The target is thioredoxin from Ligilactobacillus.

Target sequence: MAVNLTAKNFETETQDGLVMVDFWADWCQPCKMLNPILEQLEDEFGNQIKFAKVDVEKQMELAEKFGIQNIPAQILFIDGQAKEKVTGYKPKAQFEKYLTKKIADYQAED

Starting nanobody, numbered sequentially along its chain: QVQLVESGGGLVQAGDSLRLSCAASGRTSRYKFSGWFRQALGKEREFVAVINLGGGSTYYTDSVKGRFTISRDNAKNTVYLQMNSLKPEDTAVYYCARTPYISSDNGSFGERSAYWGQGTQVTVSS

The predicted pose of the binder on its target:
Amino acid sequence: MAVNLTAKNFETETQDGLVMVDFWADWCQPCKMLNPILEQLEDEFGNQIKFAKVDVEKQMELAEKFGIQNIPAQILFIDGQAKEKVTGYKPKAQFEKYLTKKIADYQAED
Amino acid sequence: QVQLVESGGGLVQAGDSLRLSCAASGRTSRYKFSGWFRQALGKEREFVAVINLGGGSTYYTDSVKGRFTISRDNAKNTVYLQMNSLKPEDTAVYYCARTPYISSDNGSFGERSAYWGQGTQVTVSS
Repeated sequence: MAVNLTAKNFETETQDGLVMVDFWADWCQPCKMLNPILEQLEDEFGNQIKFAKVDVEKQMELAEKFGIQNIPAQILFIDGQAKEKVTGYKPKAQFEKYLTKKIADYQAED
Repeated sequence: QVQLVESGGGLVQAGDSLRLSCAASGRTSRYKFSGWFRQALGKEREFVAVINLGGGSTYYTDSVKGRFTISRDNAKNTVYLQMNSLKPEDTAVYYCARTPYISSDNGSFGERSAYWGQGTQVTVSS
């Protein structure tokens, strides 16, 4: 189950390991279409990647900090460092390829 | 705070053109998108057009494509809606808005994260 992020818990929840953060809003149709894909990805990768969500309507300053304009958007955090931002609806396979590579790279580092 | 002032509405005949303006003031840096909604009597407010003030990309609802053009003058912090070939069906109160986020598929956005103007009436008689 994805963690809901706020300005208060963001640093704590994202500072260690791999954290996939989804920026969404309730009026955003492609955000809703992406939800089942993100759930399937969490089932597949949840032991290796923490999944988290930011409601941009409630967390405007947090969304602004990461330059969120078009939603849905996802950012992978690695040990607190924001990586590539992905915007718009994407098929599951695209996320699987990306996350598989990032997990492999992370595990290879000492 | 952001303040938005619309102008340019009025009463015109079918086939005429109008140009609406929306001047913004205040702290607008977060609000990178500007757009127009309209509300006809007895109907829900509907999306018309939006522009990305940075890159200039635009989105339009299907019923206005080819007739309406949204544009910007960033130096004046002003956005325009050029409405050509007006139809009675275009009769509505037109609201301009500024928003930080849009949906990636069609440019629509939520009311809560946006600033809105007071609206300007456009009436198109047959």

All structures and binding effects here are computed, and only experiments could confirm them.

Q: In predicted binding, is the p.Ser113Leu variant an improvement or a regression over the starting binder?

A: An improvement, and it is carried forward. In the binder's CDR3 loop, Ser113 hydrogen-bonds to target Glu57. Leucine gives up those bonds but rests against both Glu57 and Met60. Covering the greasy methionine side chain probably repays the loss.

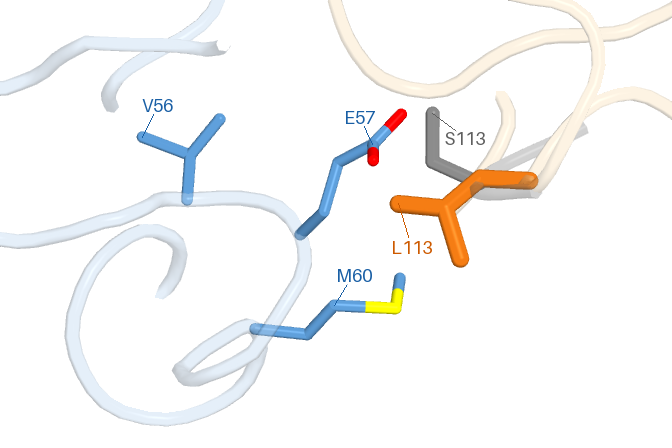
Close-up of p.Ser113Leu, with the old side chain gray, the new one orange, and target Val56, Glu57 and Met60 blue. Each close-up shows one of several predicted models, with close polar atoms joined by dashes; the discussion ignores those that don't recur across predictions.

Q: If p.Asn106Asp went into the binder, would the modelled complex be more or less stable?

A: About equally stable, so Asn106 stays. Neither residue makes a lasting target contact from this CDR3 position. Nearby, binder Ser104 loses its side-chain hydrogen bond to the backbone of target Ile71, at no evident cost.

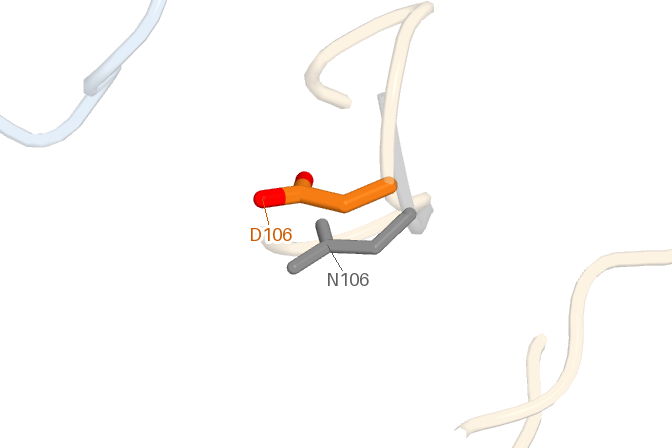
Close-up of p.Asn106Asp, with no target residue near enough to draw.

Q: Is p.Arg30Glu + p.Leu113Ile predicted to make this binder stickier?

A: No, far less sticky, and both mutations are dropped. The variant has no reliable docked structure. Arg30, in CDR1, forms salt bridges with target Glu61 and Glu64, which a glutamate would probably repel. Isoleucine branches closer to the backbone than leucine and may fit Glu57 and Met60 poorly. Either mutation could be responsible.

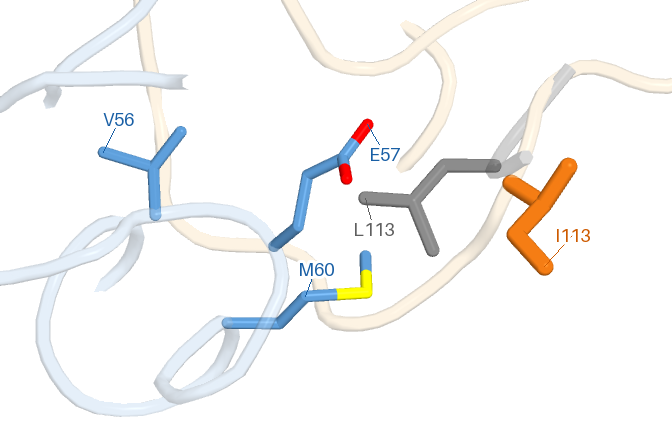
Close-up of p.Leu113Ile laid onto the earlier design's pose, with target Val56, Glu57 and Met60.

Q: Is the p.Asp105Leu variant a predicted improvement over the best design so far?

A: No, it is a step backward, and Asp105 stays. Both side chains lie against target Pro30 from CDR3, so the contacts do not explain the loss. A hydrophobic partner for proline does not automatically help.

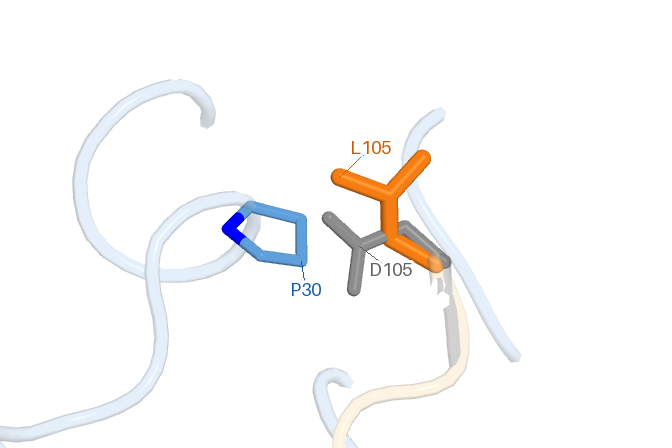
Close-up of p.Asp105Leu with target Pro30.

Q: Would p.Leu113Glu be expected to change how the binder holds the target?

A: Yes, it is predicted to bind much more weakly, with no dependable placement on the target. Leu113 is kept. Glutamate would remove the hydrophobic cover from target Met60 and bring a negative charge beside Glu57, both plausible penalties.

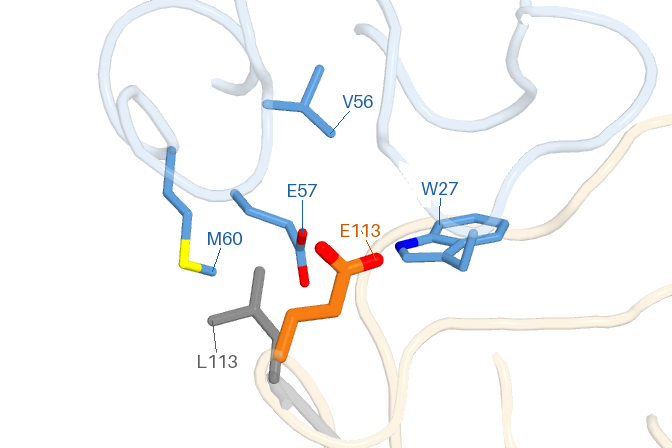
Close-up of p.Leu113Glu with target Trp27, Val56, Glu57 and Met60.

Q: In computed binding, is p.Tyr101Trp an improvement or a regression?

A: A large regression, so Tyr101 stays. This CDR3 ring nestles among target Trp27, Val56, Met60, Ala63 and Ile68, and hydrogen-bonds to the Val56 backbone. With tryptophan, no convincing complex emerges. The hydrophobic pocket is probably too tight for a double ring.

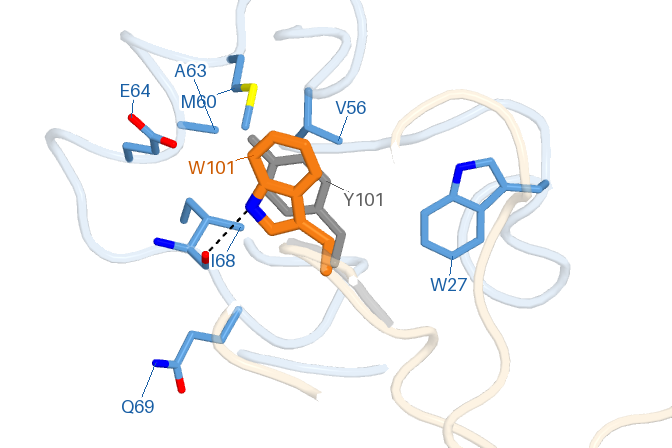
Close-up of p.Tyr101Trp with target residues including Trp27, Val56, Met60, Ala63 and Ile68.

Q: With p.Asn52Leu in the binder, would the predicted complex be more or less stable?

A: Less stable, and Asn52 is retained. This CDR2 residue only grazes target Gln69, as does leucine, so the contacts offer little explanation. One possibility is that a polar amide makes a better neighbour for glutamine.

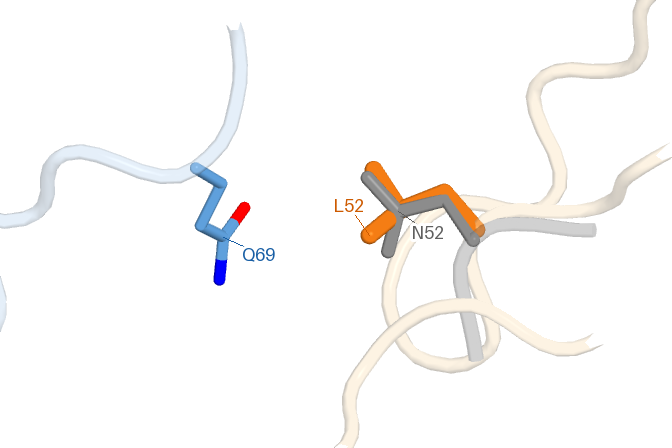
Close-up of p.Asn52Leu with target Gln69.

Q: Does p.Ser104Glu make this binder stickier in the prediction?

A: Yes, stickier, and it joins Leu113 in the best design so far. In CDR3, Ser104 bonds to the backbone of target Ile71 through both its side chain and its own backbone. Glutamate keeps the backbone pairing, hydrogen-bonds to Asn70, and lies along Asn70, Thr87 and Gly88. Its longer reach seems to recruit loop surface that serine leaves unused.

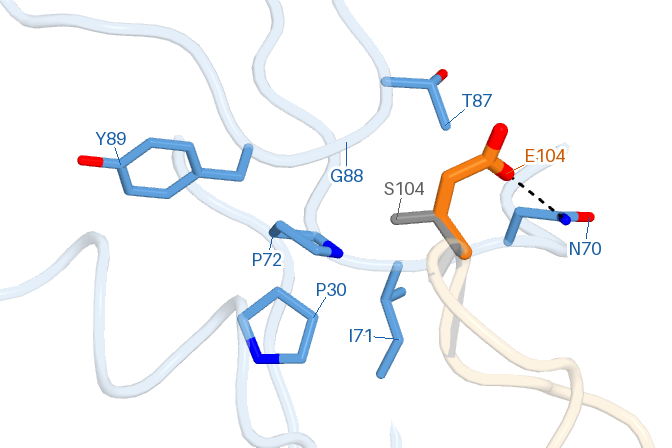
Close-up of p.Ser104Glu with target residues including Asn70, Ile71, Thr87 and Gly88.

Q: Is the p.Arg30Val + p.Leu113Trp variant expected to improve on the best design so far?

A: No, it is a long step backward, and neither mutation is kept. Its position on the target becomes uncertain. Valine cannot reproduce the salt bridges from Arg30 to target Glu61 and Glu64, while tryptophan may be too bulky beside Glu57 and Met60. Their effects cannot be separated here.

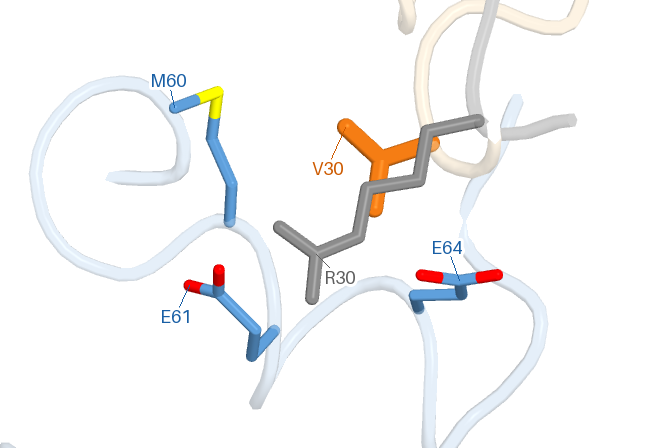
Close-up of p.Arg30Val with target Met60, Glu61 and Glu64.

Q: Would p.Leu113Met leave the binder holding the target any differently in the model?

A: Yes, much more weakly, so leucine stays. No trustworthy complex is found, a surprise for so mild a swap. Methionine is also hydrophobic, but unbranched and more flexible. The fit against target Glu57 and Met60 may depend on leucine's shape, though that hardly explains why the original serine is tolerated.

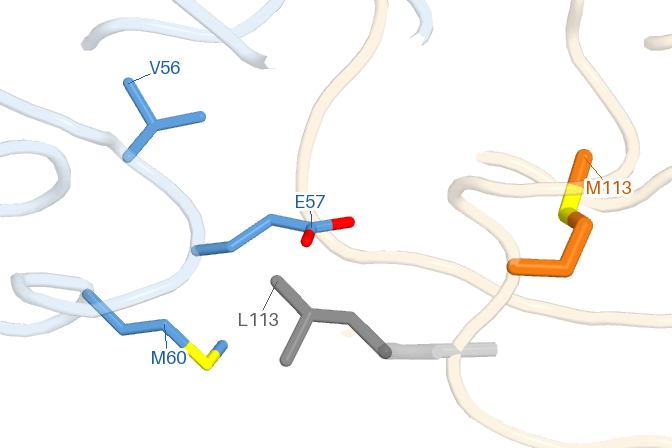
Close-up of p.Leu113Met laid onto the earlier design's pose, with target Val56, Glu57 and Met60.

Q: For predicted binding, is p.Ser108Phe an improvement or a regression?

A: A large regression, and it is discarded. Ser108, in CDR3, just brushes target Trp27. A phenyl ring might seem a natural partner for tryptophan, yet the variant cannot be docked with confidence. The ring may lack room or may disturb the binder's loop.

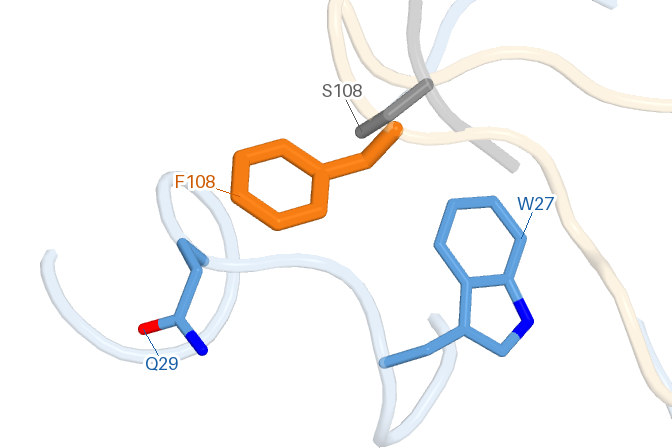
Close-up of p.Ser108Phe with target Trp27 and Gln29.

Q: If p.Pro100Lys + p.Ile102Leu went in, would the computed complex be more or less stable?

A: Far less stable, with no well-defined binding arrangement, so both are dropped. Binder Pro100 touches target Met60, while Ile102 pairs its backbone with Gln69 and Ile71 and leans on Asn70. Lysine removes proline's rigidity and adds charge, and leucine shifts a branch point. Either could unsettle this stretch of CDR3.

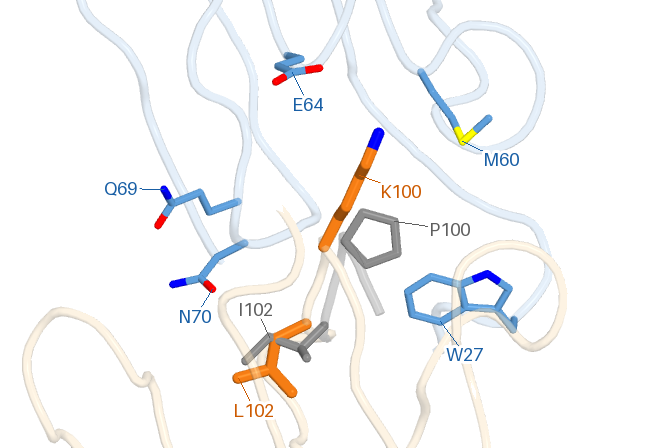
Close-up of p.Pro100Lys + p.Ile102Leu with target residues including Met60, Gln69 and Asn70.

Q: Is p.Tyr101Phe expected to make this binder stickier?

A: Yes, stickier, and it is carried forward. Phenylalanine keeps tyrosine's contacts with target Trp27, Val56, Met60, Ala63, Ile68 and Gln69, and binder Tyr31 now settles against Met60. The tyrosine shows no hydrogen bond in the design being mutated, so removing its hydroxyl probably spares the cost of burying an unpaired polar group.

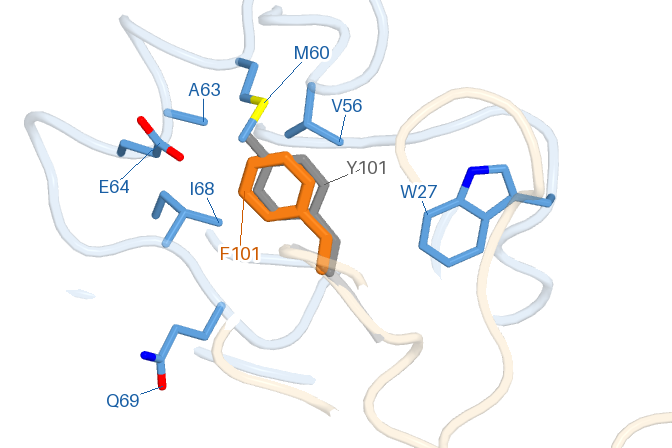
Close-up of p.Tyr101Phe with target residues including Trp27, Val56, Met60, Ala63, Ile68 and Gln69.

Q: Is the p.Arg30Ser + p.Lys32Pro variant a predicted improvement over the best design so far?

A: Yes, an improvement, and both CDR1 mutations are adopted. Arg30 gives up its contact with target Met60 and its salt bridges to Glu61 and Glu64, and serine hydrogen-bonds to Glu64 instead. Pro32 sits against Gln69, which lysine hardly reaches, and may also stiffen the loop. The credit belongs to the pair, but the salt bridges are evidently dispensable in this setting.

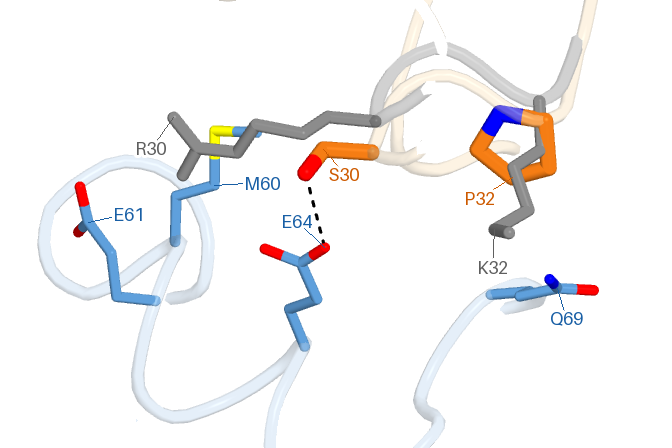
Close-up of p.Arg30Ser + p.Lys32Pro with target Met60, Glu61, Glu64 and Gln69.

Q: Would p.Pro32His + p.Phe101Tyr be predicted to change how the binder holds the target?

A: Yes, it binds more weakly in the model, so Pro32 and Phe101 remain. Histidine touches target Gln69 and adds a hydrogen bond to it, but Tyr101 loses contact with that residue. Binder Tyr31 also leaves target Met60, and binder Asn52 loses a hydrogen bond to Gln69. The earlier comparison at 101 makes tyrosine a suspect, without clearing histidine.

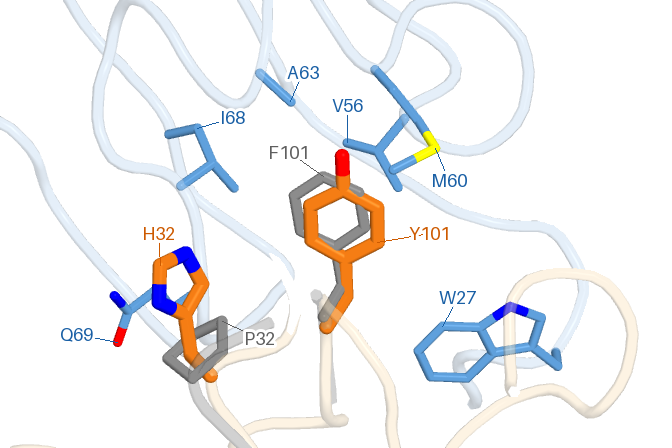
Close-up of p.Pro32His + p.Phe101Tyr with target residues including Trp27, Met60, Ile68 and Gln69.

Q: In modelled binding, is p.Phe101Asp an improvement or a regression?

A: A large regression that leaves no credible docking, so Phe101 stays. Aspartate is too short to replace the ring among target Trp27, Val56, Met60, Ala63 and Ile68. Burying its charge in that oily pocket is probably costly as well.

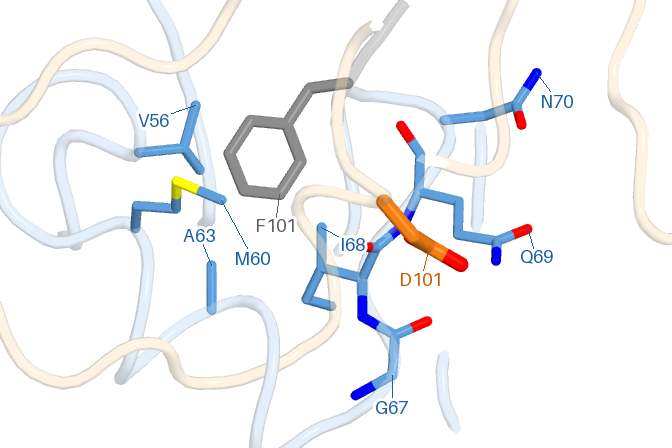
Close-up of p.Phe101Asp laid onto the earlier design's pose, with target residues including Val56, Met60, Ala63 and Ile68.

Q: If p.Pro32Leu went into the binder, would the predicted complex be more or less stable?

A: Less stable, and proline is kept. Pro32 presses against target Gln69, whereas leucine only skims it despite being larger. This suggests that proline's compact ring, or the shape it imposes on CDR1, matters more than hydrophobic bulk.

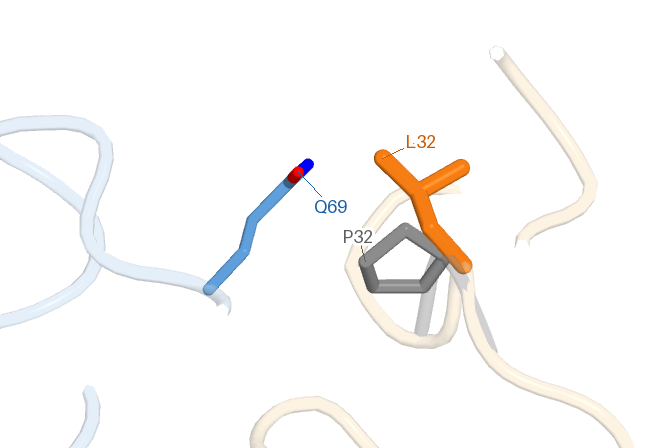
Close-up of p.Pro32Leu with target Gln69.

Q: Does p.Ile102Gln make this binder stickier in the model?

A: No, far less sticky, so Ile102 stays. Glutamine preserves the backbone hydrogen bonds to target Gln69 and Ile71 but no longer packs against Asn70. In CDR2, the binder also loses the hydrogen bonds from Asn52 to Gln69 and from Tyr59 to Asn70. Isoleucine's side chain seems to help seat this whole target loop.

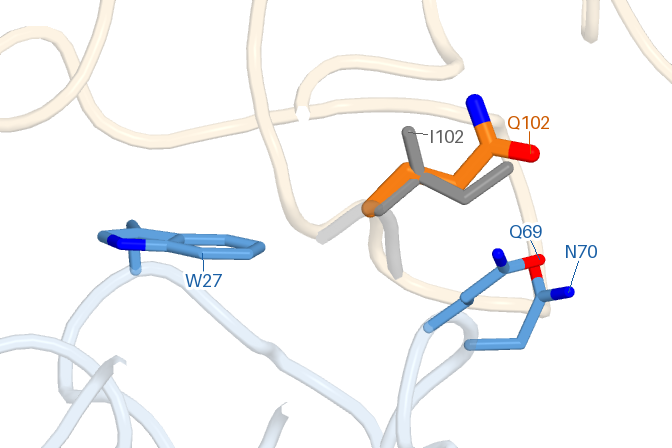
Close-up of p.Ile102Gln with target Trp27, Gln69 and Asn70.

The best design overall carries p.Arg30Ser + p.Lys32Pro + p.Tyr101Phe + p.Ser104Glu + p.Leu113 in place of the original serine (p.Ser113Leu). It is predicted to bind far better than the starting nanobody, with a confidently modelled interface.

Its sequence: QVQLVESGGGLVQAGDSLRLSCAASGRTSSYPFSGWFRQALGKEREFVAVINLGGGSTYYTDSVKGRFTISRDNAKNTVYLQMNSLKPEDTAVYYCARTPFISEDNGSFGERLAYWGQGTQVTVSS

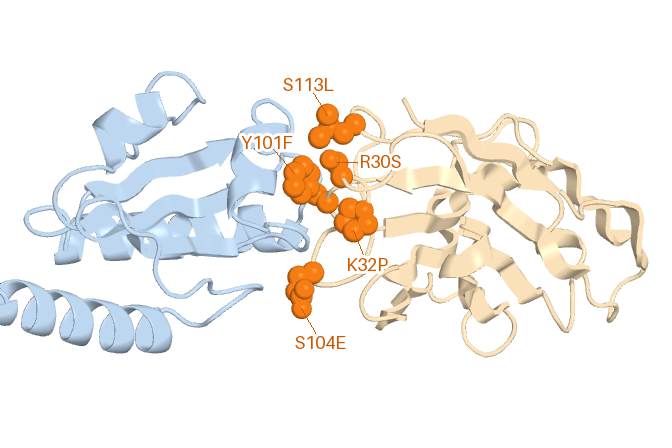
The whole final complex, with the target pale blue, the binder pale orange, and side chains that differ from the start as orange spheres.

Against this thioredoxin, the predictions favor a phenylalanine at binder position 101, filling the pocket of target Trp27, Val56, Met60, Ala63 and Ile68. Tyrosine does less well there, and tryptophan and aspartate far worse. Binder Tyr31, Pro100 and Leu113 add cover over target Met60. Position 113 does best with leucine, and even methionine is a poor substitute.

Along the target loop from Gln69 to Ile71, the predictions favor backbone pairing backed by well-fitted side chains: a branched, nonpolar isoleucine at binder 102 and a long, polar glutamate at 104. Binder Asn52 and Tyr59 supply hydrogen bonds to this loop. In CDR1, the favored pair is a small, polar serine at 30, facing target Glu64, and a rigid proline at 32, against Gln69.

The predictions argue against negative charge at binder 101 or 113, glutamine at 102, and large hydrophobic replacements at lightly engaged positions such as 52, 105 and 108.